The binder covers a beta strand of its target, a dihydroneopterin aldolase/epimerase domain-containing protein from a Rhodospirillaceae bacterium, along with nearby loops and the start of a helix. The surface mixes hydrophobic side chains with charges of both signs.

Target sequence: MVCSSKVTIKDLSLEADIGSCNSKDNMQLVHLLDLSLVIDPSLVLIKNDGMELVFDYDPLIAKILQLSGECHYDTQERLLTRIIHACAGHAEIQRVTVNLRKTPVVNDGFLGLEVTVDNKYLDELRLAS

Starting design, a 69-residue minibinder: NNNPIEPTYWVEVGGRIYNFELEFDEKKGGYDIYLFSPDGEYIDFADLSKDTVKQIKALIALKIDELEQ

Co-folded model of the target and the binder:
Amino acid sequence: MVCSSKVTIKDLSLEADIGSCNSKDNMQLVHLLDLSLVIDPSLVLIKNDGMELVFDYDPLIAKILQLSGECHYDTQERLLTRIIHACAGHAEIQRVTVNLRKTPVVNDGFLGLEVTVDNKYLDELRLAS
Amino acid sequence: NNNPIEPTYWVEVGGRIYNFELEFDEKKGGYDIYLFSPDGEYIDFADLSKDTVKQIKALIALKIDELEQ
């Protein structure tokens, strides 16, 4: 039997400047992020209480927020790519699913993209840096 | 060929998820939109209500605007 552990961050609001929101429609967009991070169960099923024994994802969230506000992005794909690279900076992460989506403030519905990368892809990114 | 990293582009309208693909048609000078269920089955726009089609196209237009500028 294989045991696995997953940390989920859901509905993280990003203050991001992506695409045509610069110009055309005076449309305000909300950008939301879901992350699913697969980590070793030993970082969850701990014998003693202590932050040093678990995966501390707070620095990752802080980095993602910083990246989202750093510059204008022409595409959702570019920000998503940078988010995946930020995840690769944390060796504890074995697989990540990124769901990046936007919705007009005044309308219902979402437009988004979702990508899953596994440990092989993450290790390649880690080696290249 | 088999890229394990295949992004899924999607819209949600009325609580239902539609995956989509865009294909630029140089003859038209515009994008063709293809819809799929999350299971990967083709969805014909003709099988959807006109209101649903309008909402789907309005959301996908956000992506098309992004790609064109």

The binder's first strand pairs with the target's strand around Phe110 to Glu114, while its helix lies against the target's Pro104, Leu111, Glu77 and Lys102. All structures and outcomes here are computed predictions, untested by experiment. Each trial makes substitutions in the working design, the best binder so far, and is compared with it.

## Trial 1: positions 7 and 10

Alanine goes in place of Pro7, which grazes the target's Glu114 and Val115, and tyrosine in place of Trp10, which rests on its Asn99, Arg101, Phe110, Gly112 and Leu113. The variant ranks higher and becomes the working design.

Tyr10 gives up Arg101 and Phe110 but hydrogen-bonds to Asn99, and new backbone bonds reach the target's Thr116 and Asp118. Removing proline may help the strands pair, though either substitution could explain the gain.

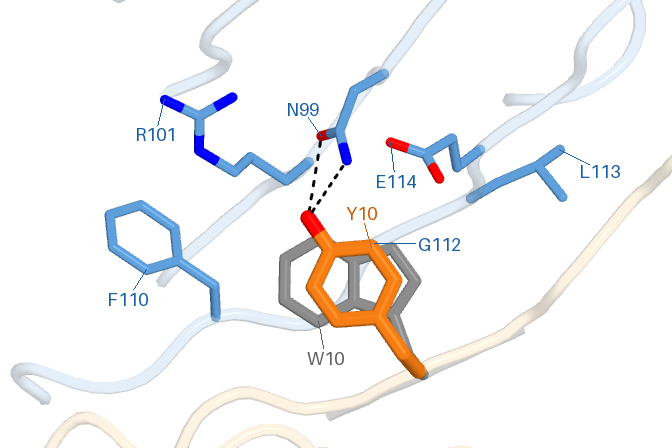
Tyrosine in place of Trp10 near the target's Asn99, Arg101 and Phe110, with the old side chain gray, the new one orange and target residues blue. These views use one predicted model apiece and draw its polar contacts as dashes; a bond that most other predictions lack is treated as absent in the text.

## Trial 2: positions 3 and 55

This trial puts alanine in place of Asn3 and asparagine in place of Gln55, which only brush the target's Asp118 and Asp108, respectively. Predicted affinity holds level, and neither is kept. Ala3 remains marginal and Asn55 has no lasting contact, so little seems to be at stake.

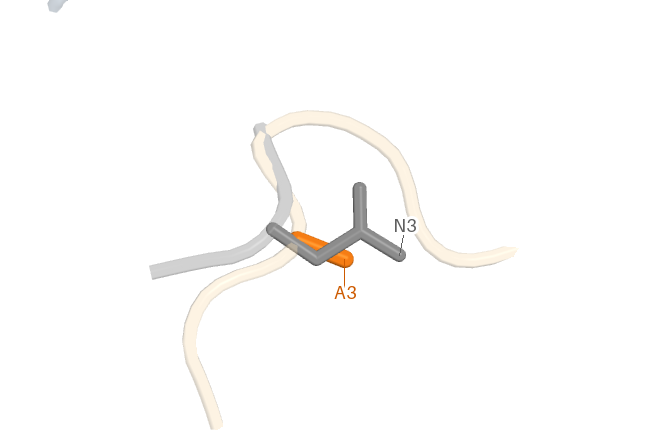
Alanine in place of Asn3, with no target residue near enough to draw.

## Trial 3: positions 1 and 9

Glutamine comes in place of Asn1, which has no stable partner, and arginine in place of Tyr9, which hydrogen-bonds to the target's Glu77 and lies against it and Leu113. The variant ranks about the same and is set aside.

Arg9 forms a salt bridge with Glu77, and the binder's Lys63 and Glu66 gain hydrogen bonds to the target's Gln76. Lost hydrophobic packing may offset these gains.

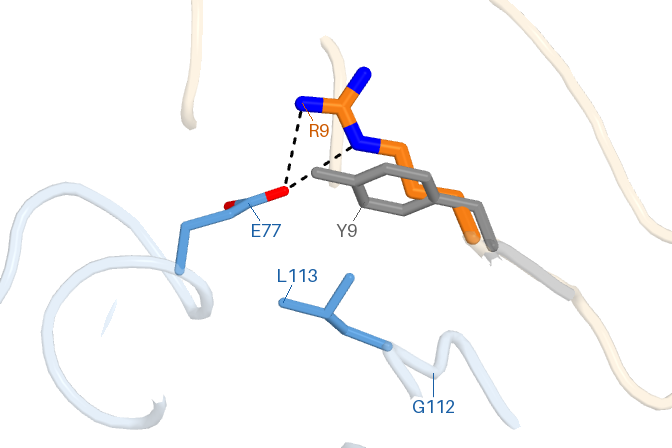
Arginine in place of Tyr9, beside the target's Glu77 and Leu113.

## Trial 4: positions 7, 11 and 12

The first strand receives aspartate in place of Ala7, glutamate in place of Val11 and aspartate in place of Glu12. Ala7 skims the target's Glu114 and Val115, Val11 sits on its Leu111, and Glu12 meets its Phe110 through packing and a backbone bond. The variant scores far below the working design.

The model cannot place this binder reliably, so contacts offer no explanation. Burying a charge against Leu111 is a plausible cost, and aspartate generally suits strands poorly.

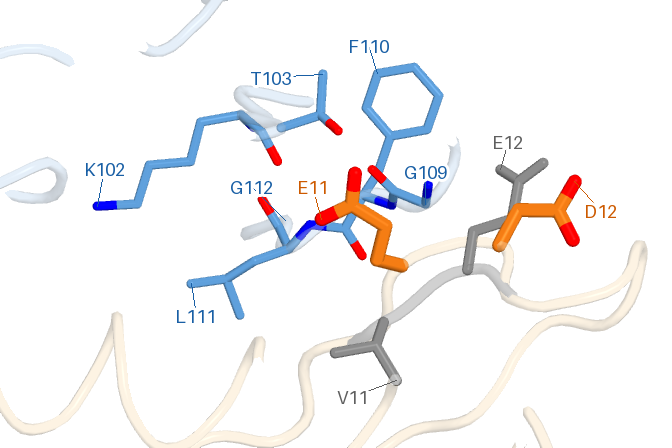
Glutamate in place of Val11 and aspartate in place of Glu12, laid onto the earlier pose near the target's Phe110 and Leu111.

## Trial 5: position 62

Alanine goes in place of Leu62, a helix residue nestled against the target's Pro104 and Leu111. Predicted affinity falls, and leucine stays. Ala62 loses Pro104 and scarcely reaches Leu111, suggesting that this hydrophobic patch needs a larger side chain to cover it.

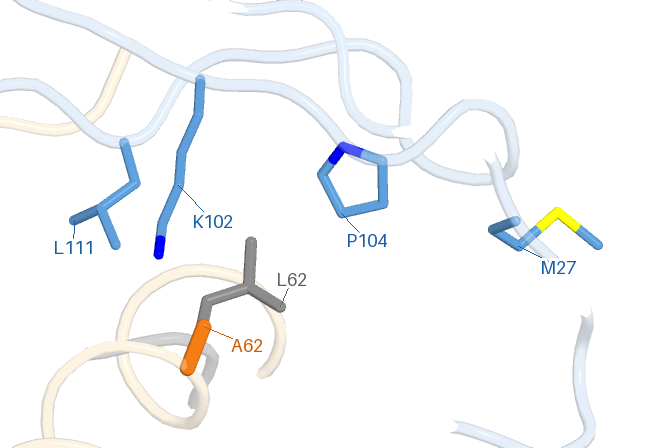
Alanine in place of Leu62, facing the target's Pro104 and Leu111.

## Trial 6: positions 2 and 7

Lysine is tried in place of Asn2, which grazes the target's Asp118, with threonine in place of Ala7, lightly touching its Glu114 and Val115. The ranking is essentially unchanged, and both are dropped. Thr7 packs against Val115, but the binder's Leu62 shifts from the target's Pro104 and Leu111 to Lys102, perhaps cancelling any benefit.

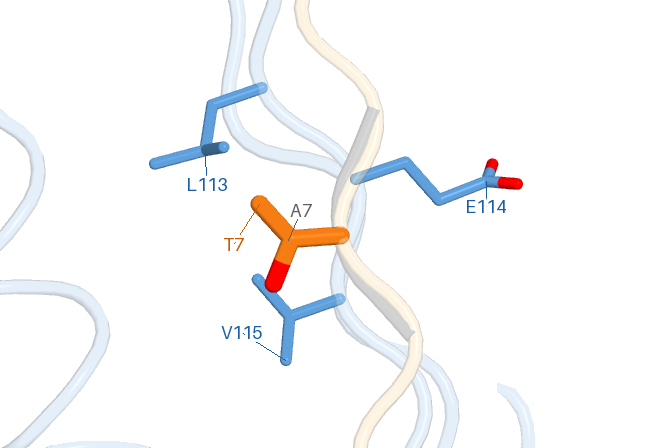
Threonine in place of Ala7, near the target's Glu114 and Val115.

## Trial 7: positions 6, 9 and 37

Here threonine stands in place of Glu6, arginine in place of Tyr9 and threonine in place of Ser37. Glu6 pairs backbones with the target's Thr116, Tyr9 contacts its Glu77 and Leu113, and Ser37 has no regular partner. The variant scores above the working design, and all three are carried forward.

The Arg9 salt bridge and the bonds to Gln76 reappear. Since these brought no net gain in trial 3, the threonines may matter. Thr6 keeps the backbone bond and is a good strand former, while Thr37 stays off the interface, but neither is tested alone.

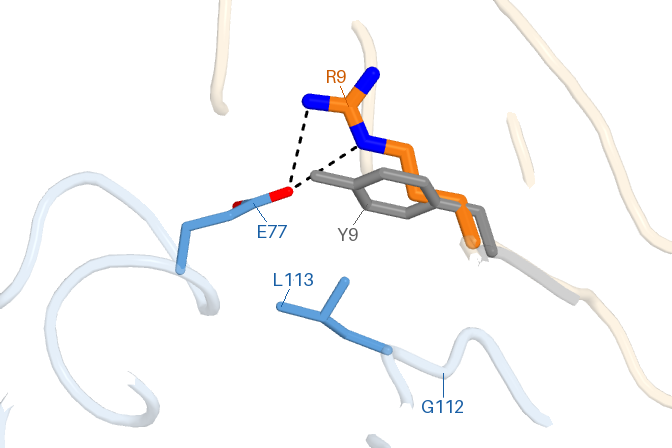
Arginine in place of Tyr9, with the target's Glu77, Gly112 and Leu113.

## Trial 8: positions 9, 11 and 62

The substitutions are tryptophan in place of Arg9, alanine in place of Val11 and isoleucine in place of Leu62. The old residues meet the target's Glu77, Leu111 and Pro104, respectively. The combination is expected to reduce affinity and is not kept.

Trp9 trades the salt bridge for packing on Leu113, and Ala11 no longer reaches Leu111. Ile62 covers both Pro104 and Leu111, so the strand substitutions are the likelier cause.

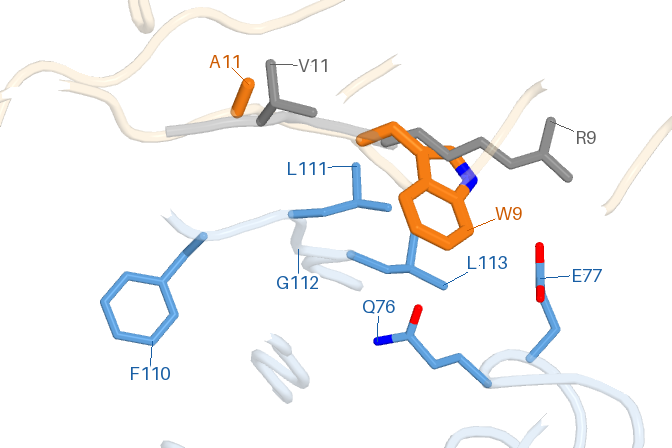
Tryptophan in place of Arg9 and alanine in place of Val11, near the target's Glu77, Leu111 and Leu113.

## Trial 9: positions 42 and 50

Phenylalanine goes in place of Tyr42 and glutamate in place of Lys50, neither of which consistently touches the target. The variant scores level with the working design, which stays. The new residues also lie off the interface, probably why even a charge reversal is tolerated.

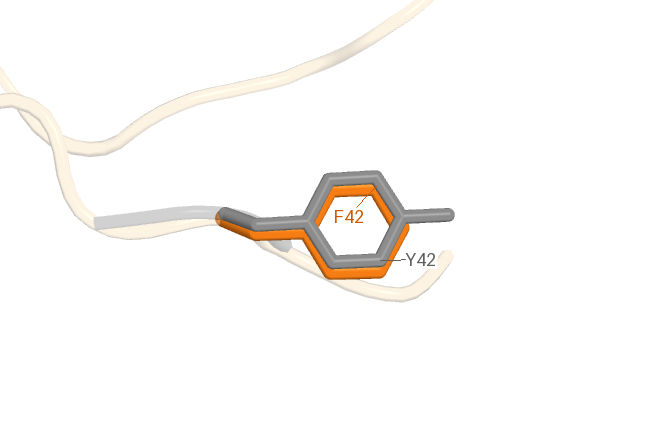
Phenylalanine in place of Tyr42, with no target residue within drawing range.

## Trial 10: positions 5, 65 and 66

This trial combines phenylalanine in place of Ile5, asparagine in place of Asp65 and histidine in place of Glu66. Ile5 rests on the target's Val117 and Tyr121, and Asp65 brushes its Ser20 and Cys21. Glu66, although near the target's like-charged Glu77, packs against its Thr75, hydrogen-bonds to its Gln76 backbone and forms a salt bridge with its Lys102. Predicted affinity falls sharply, and the variant is discarded.

Phe5 keeps the same partners and Asn65 remains peripheral. His66 turns to the target's Gly19 and Asp74, while the binder's Lys63 loses Gln76 and Leu111. The broken polar network is the likeliest cause.

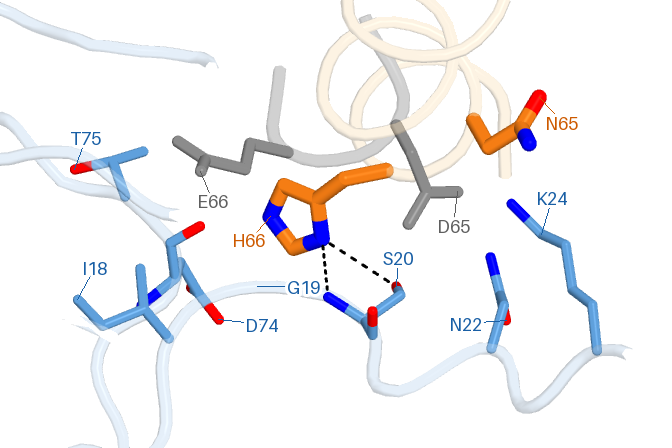
Histidine in place of Glu66 and asparagine in place of Asp65, near the target's Gly19, Asn22 and Asp74.

## Trial 11: positions 9 and 66

Glutamine in place of Arg9 accompanies lysine in place of Glu66, altering the partners of the target's Glu77 and Lys102. The variant ranks far lower and is not adopted.

Both original salt bridges vanish, and the binder's Lys63 again loses contacts. Lys66 pairs with the target's Asp74 instead, which apparently cannot compensate.

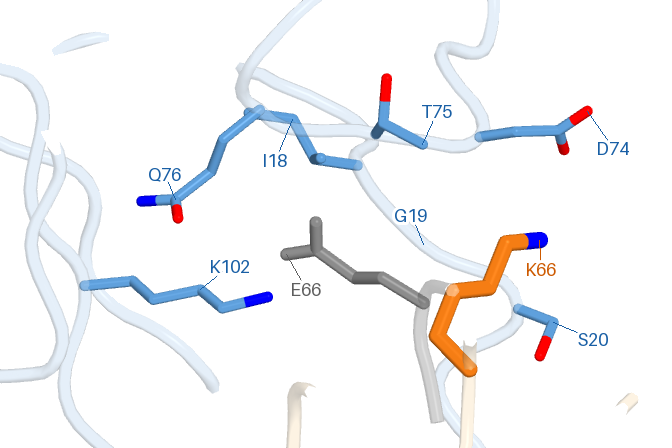
Lysine in place of Glu66, among the target's Asp74, Gln76 and Lys102.

## Trial 12: positions 3, 8 and 66

The binder takes tyrosine in place of Asn3, arginine in place of Thr8 and glutamine in place of Glu66. Asn3 skims the target's Asp118 and Tyr121, Thr8 pairs backbones with its Glu114, and Glu66 holds its Thr75, Gln76 and Lys102. The result scores far below the working design, which stands.

Tyr3 finds no partner, while Arg8 adds a salt bridge to Glu114. Gln66 resembles glutamate in shape yet bonds to the target's Asp74 backbone instead, hinting that the negative charge holds this side chain in position.

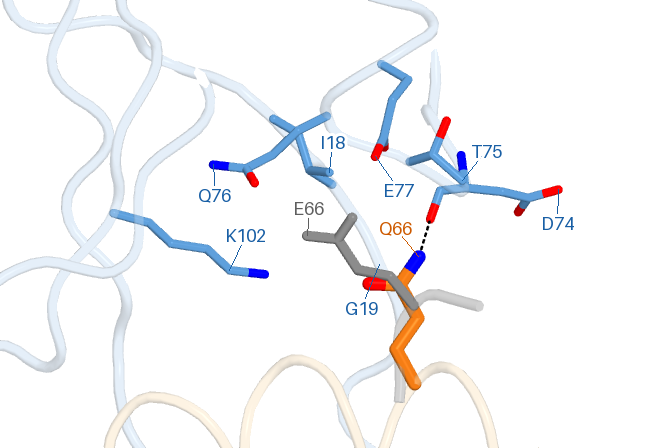
Glutamine in place of Glu66, near the target's Asp74, Gln76 and Lys102.

## Trial 13: position 66

The sole substitution is isoleucine in place of Glu66, the partner of the target's Thr75, Gln76 and Lys102. It is expected to reduce affinity greatly, so glutamate stays.

Ile66 merely leans on the target's Gly19, and the binder's Lys63 once more loses Gln76 and Leu111. Replacing Glu66 is thus enough for a large predicted loss. All four replacements lack its charge and disturb Lys63, suggesting that it organizes this part of the interface.

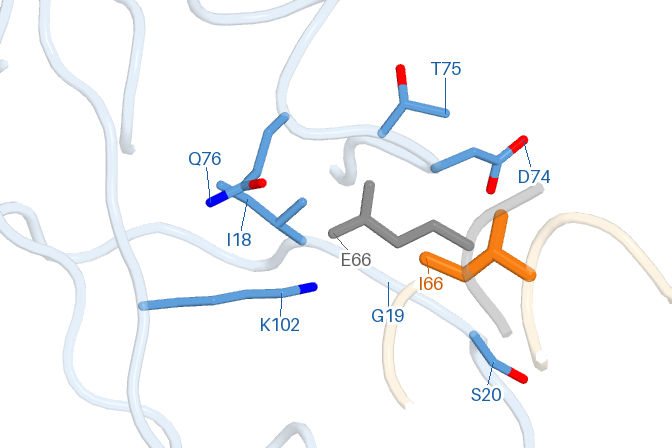
Isoleucine in place of Glu66, near the target's Gly19, Gln76 and Lys102.

## Trial 14: position 69

Methionine goes in place of Gln69, the terminal residue, which lies against the target's Gly19 and Ser20. The variant ranks no differently and is passed over. Met69 makes no persistent contact, so this packing at the rim appears dispensable.

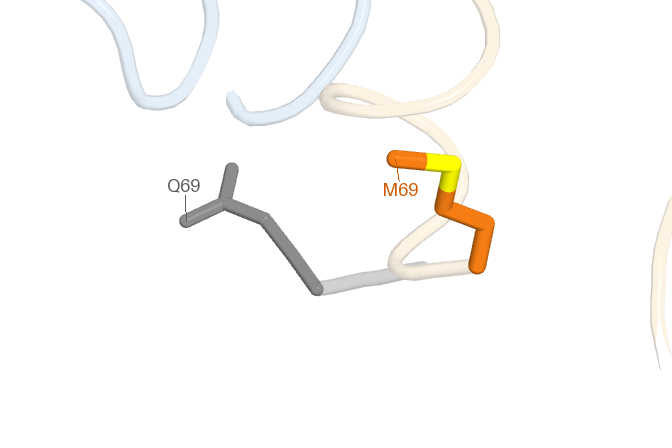
Methionine in place of Gln69, with the old binder laid onto the new pose and no target residue close enough to draw.

## Trial 15: position 65

Valine is tested in place of Asp65, which lightly touches the target's Ser20 and Cys21. Predicted affinity stays about the same, and aspartate remains. Val65 packs against Ser20, but a small polar residue probably offers little hydrophobic surface to bury.

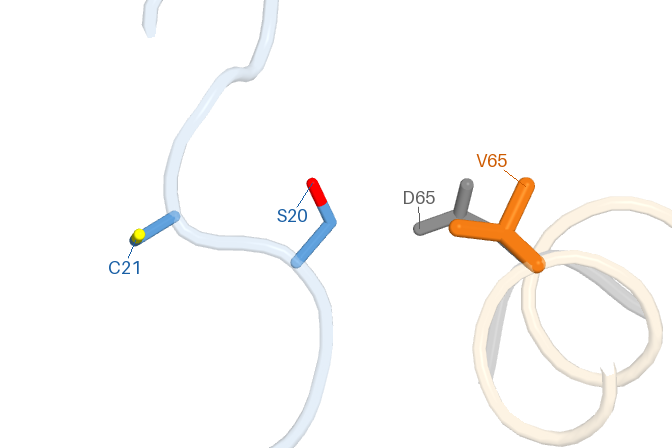
Valine in place of Asp65, beside the target's Ser20 and Cys21.

## Trial 16: position 55

Lysine goes in place of Gln55, which has no steady partner in the working design. Predicted affinity rises, and the substitution is kept. Lys55 only grazes the target's Asp108, so direct contacts do not explain the gain, although longer-range attraction between opposite charges may contribute.

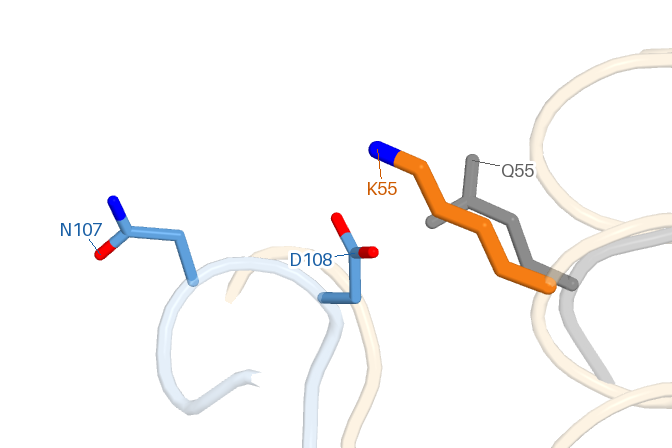
Lysine in place of Gln55, near the target's Asn107 and Asp108.

## What the target asks of a binder

The best design comes from trial 16 and carries Thr6, Ala7, Arg9, Tyr10, Thr37 and Lys55. It ranks far higher than the start, and its interface is modelled with confidence.

Final design: NNNPITATRYVEVGGRIYNFELEFDEKKGGYDIYLFTPDGEYIDFADLSKDTVKKIKALIALKIDELEQ

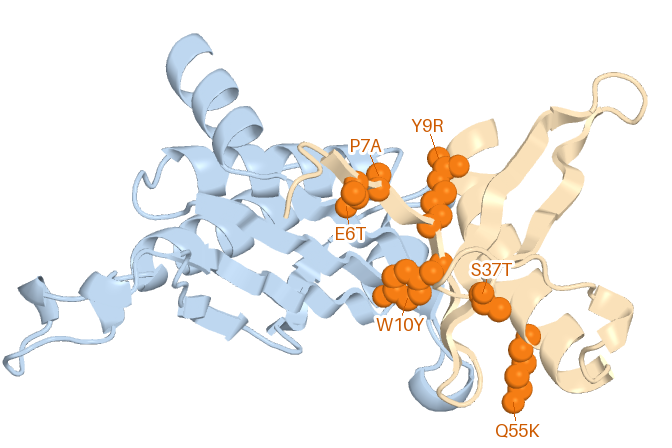
The final complex, with the target pale blue, the binder pale orange and side chains that differ from the start as orange spheres.

The predictions favor a binder strand whose positions 6, 8, 10 and 12 pair with the backbone of the target's Thr116, Glu114, Gly112 and Phe110. Along it, arginine or tyrosine at 9 suits the target's Glu77, and tyrosine at 10 suits its Asn99. They also favor hydrophobic cover, with the binder's Val11 and Phe20 on the target's Leu111, Leu59 on its Phe110 and Leu62 on its Pro104.

In the helix, the clearest preference is for glutamate at 66, reaching the target's Lys102 and Gln76, with the binder's Lys63 paired to the target's Glu77. Lysine is favored at 55, near the target's Asp108. The predictions argue against replacing Glu66, trimming Leu62 to alanine or loading the pairing strand with acidic residues, while extra packing at the rim brings little.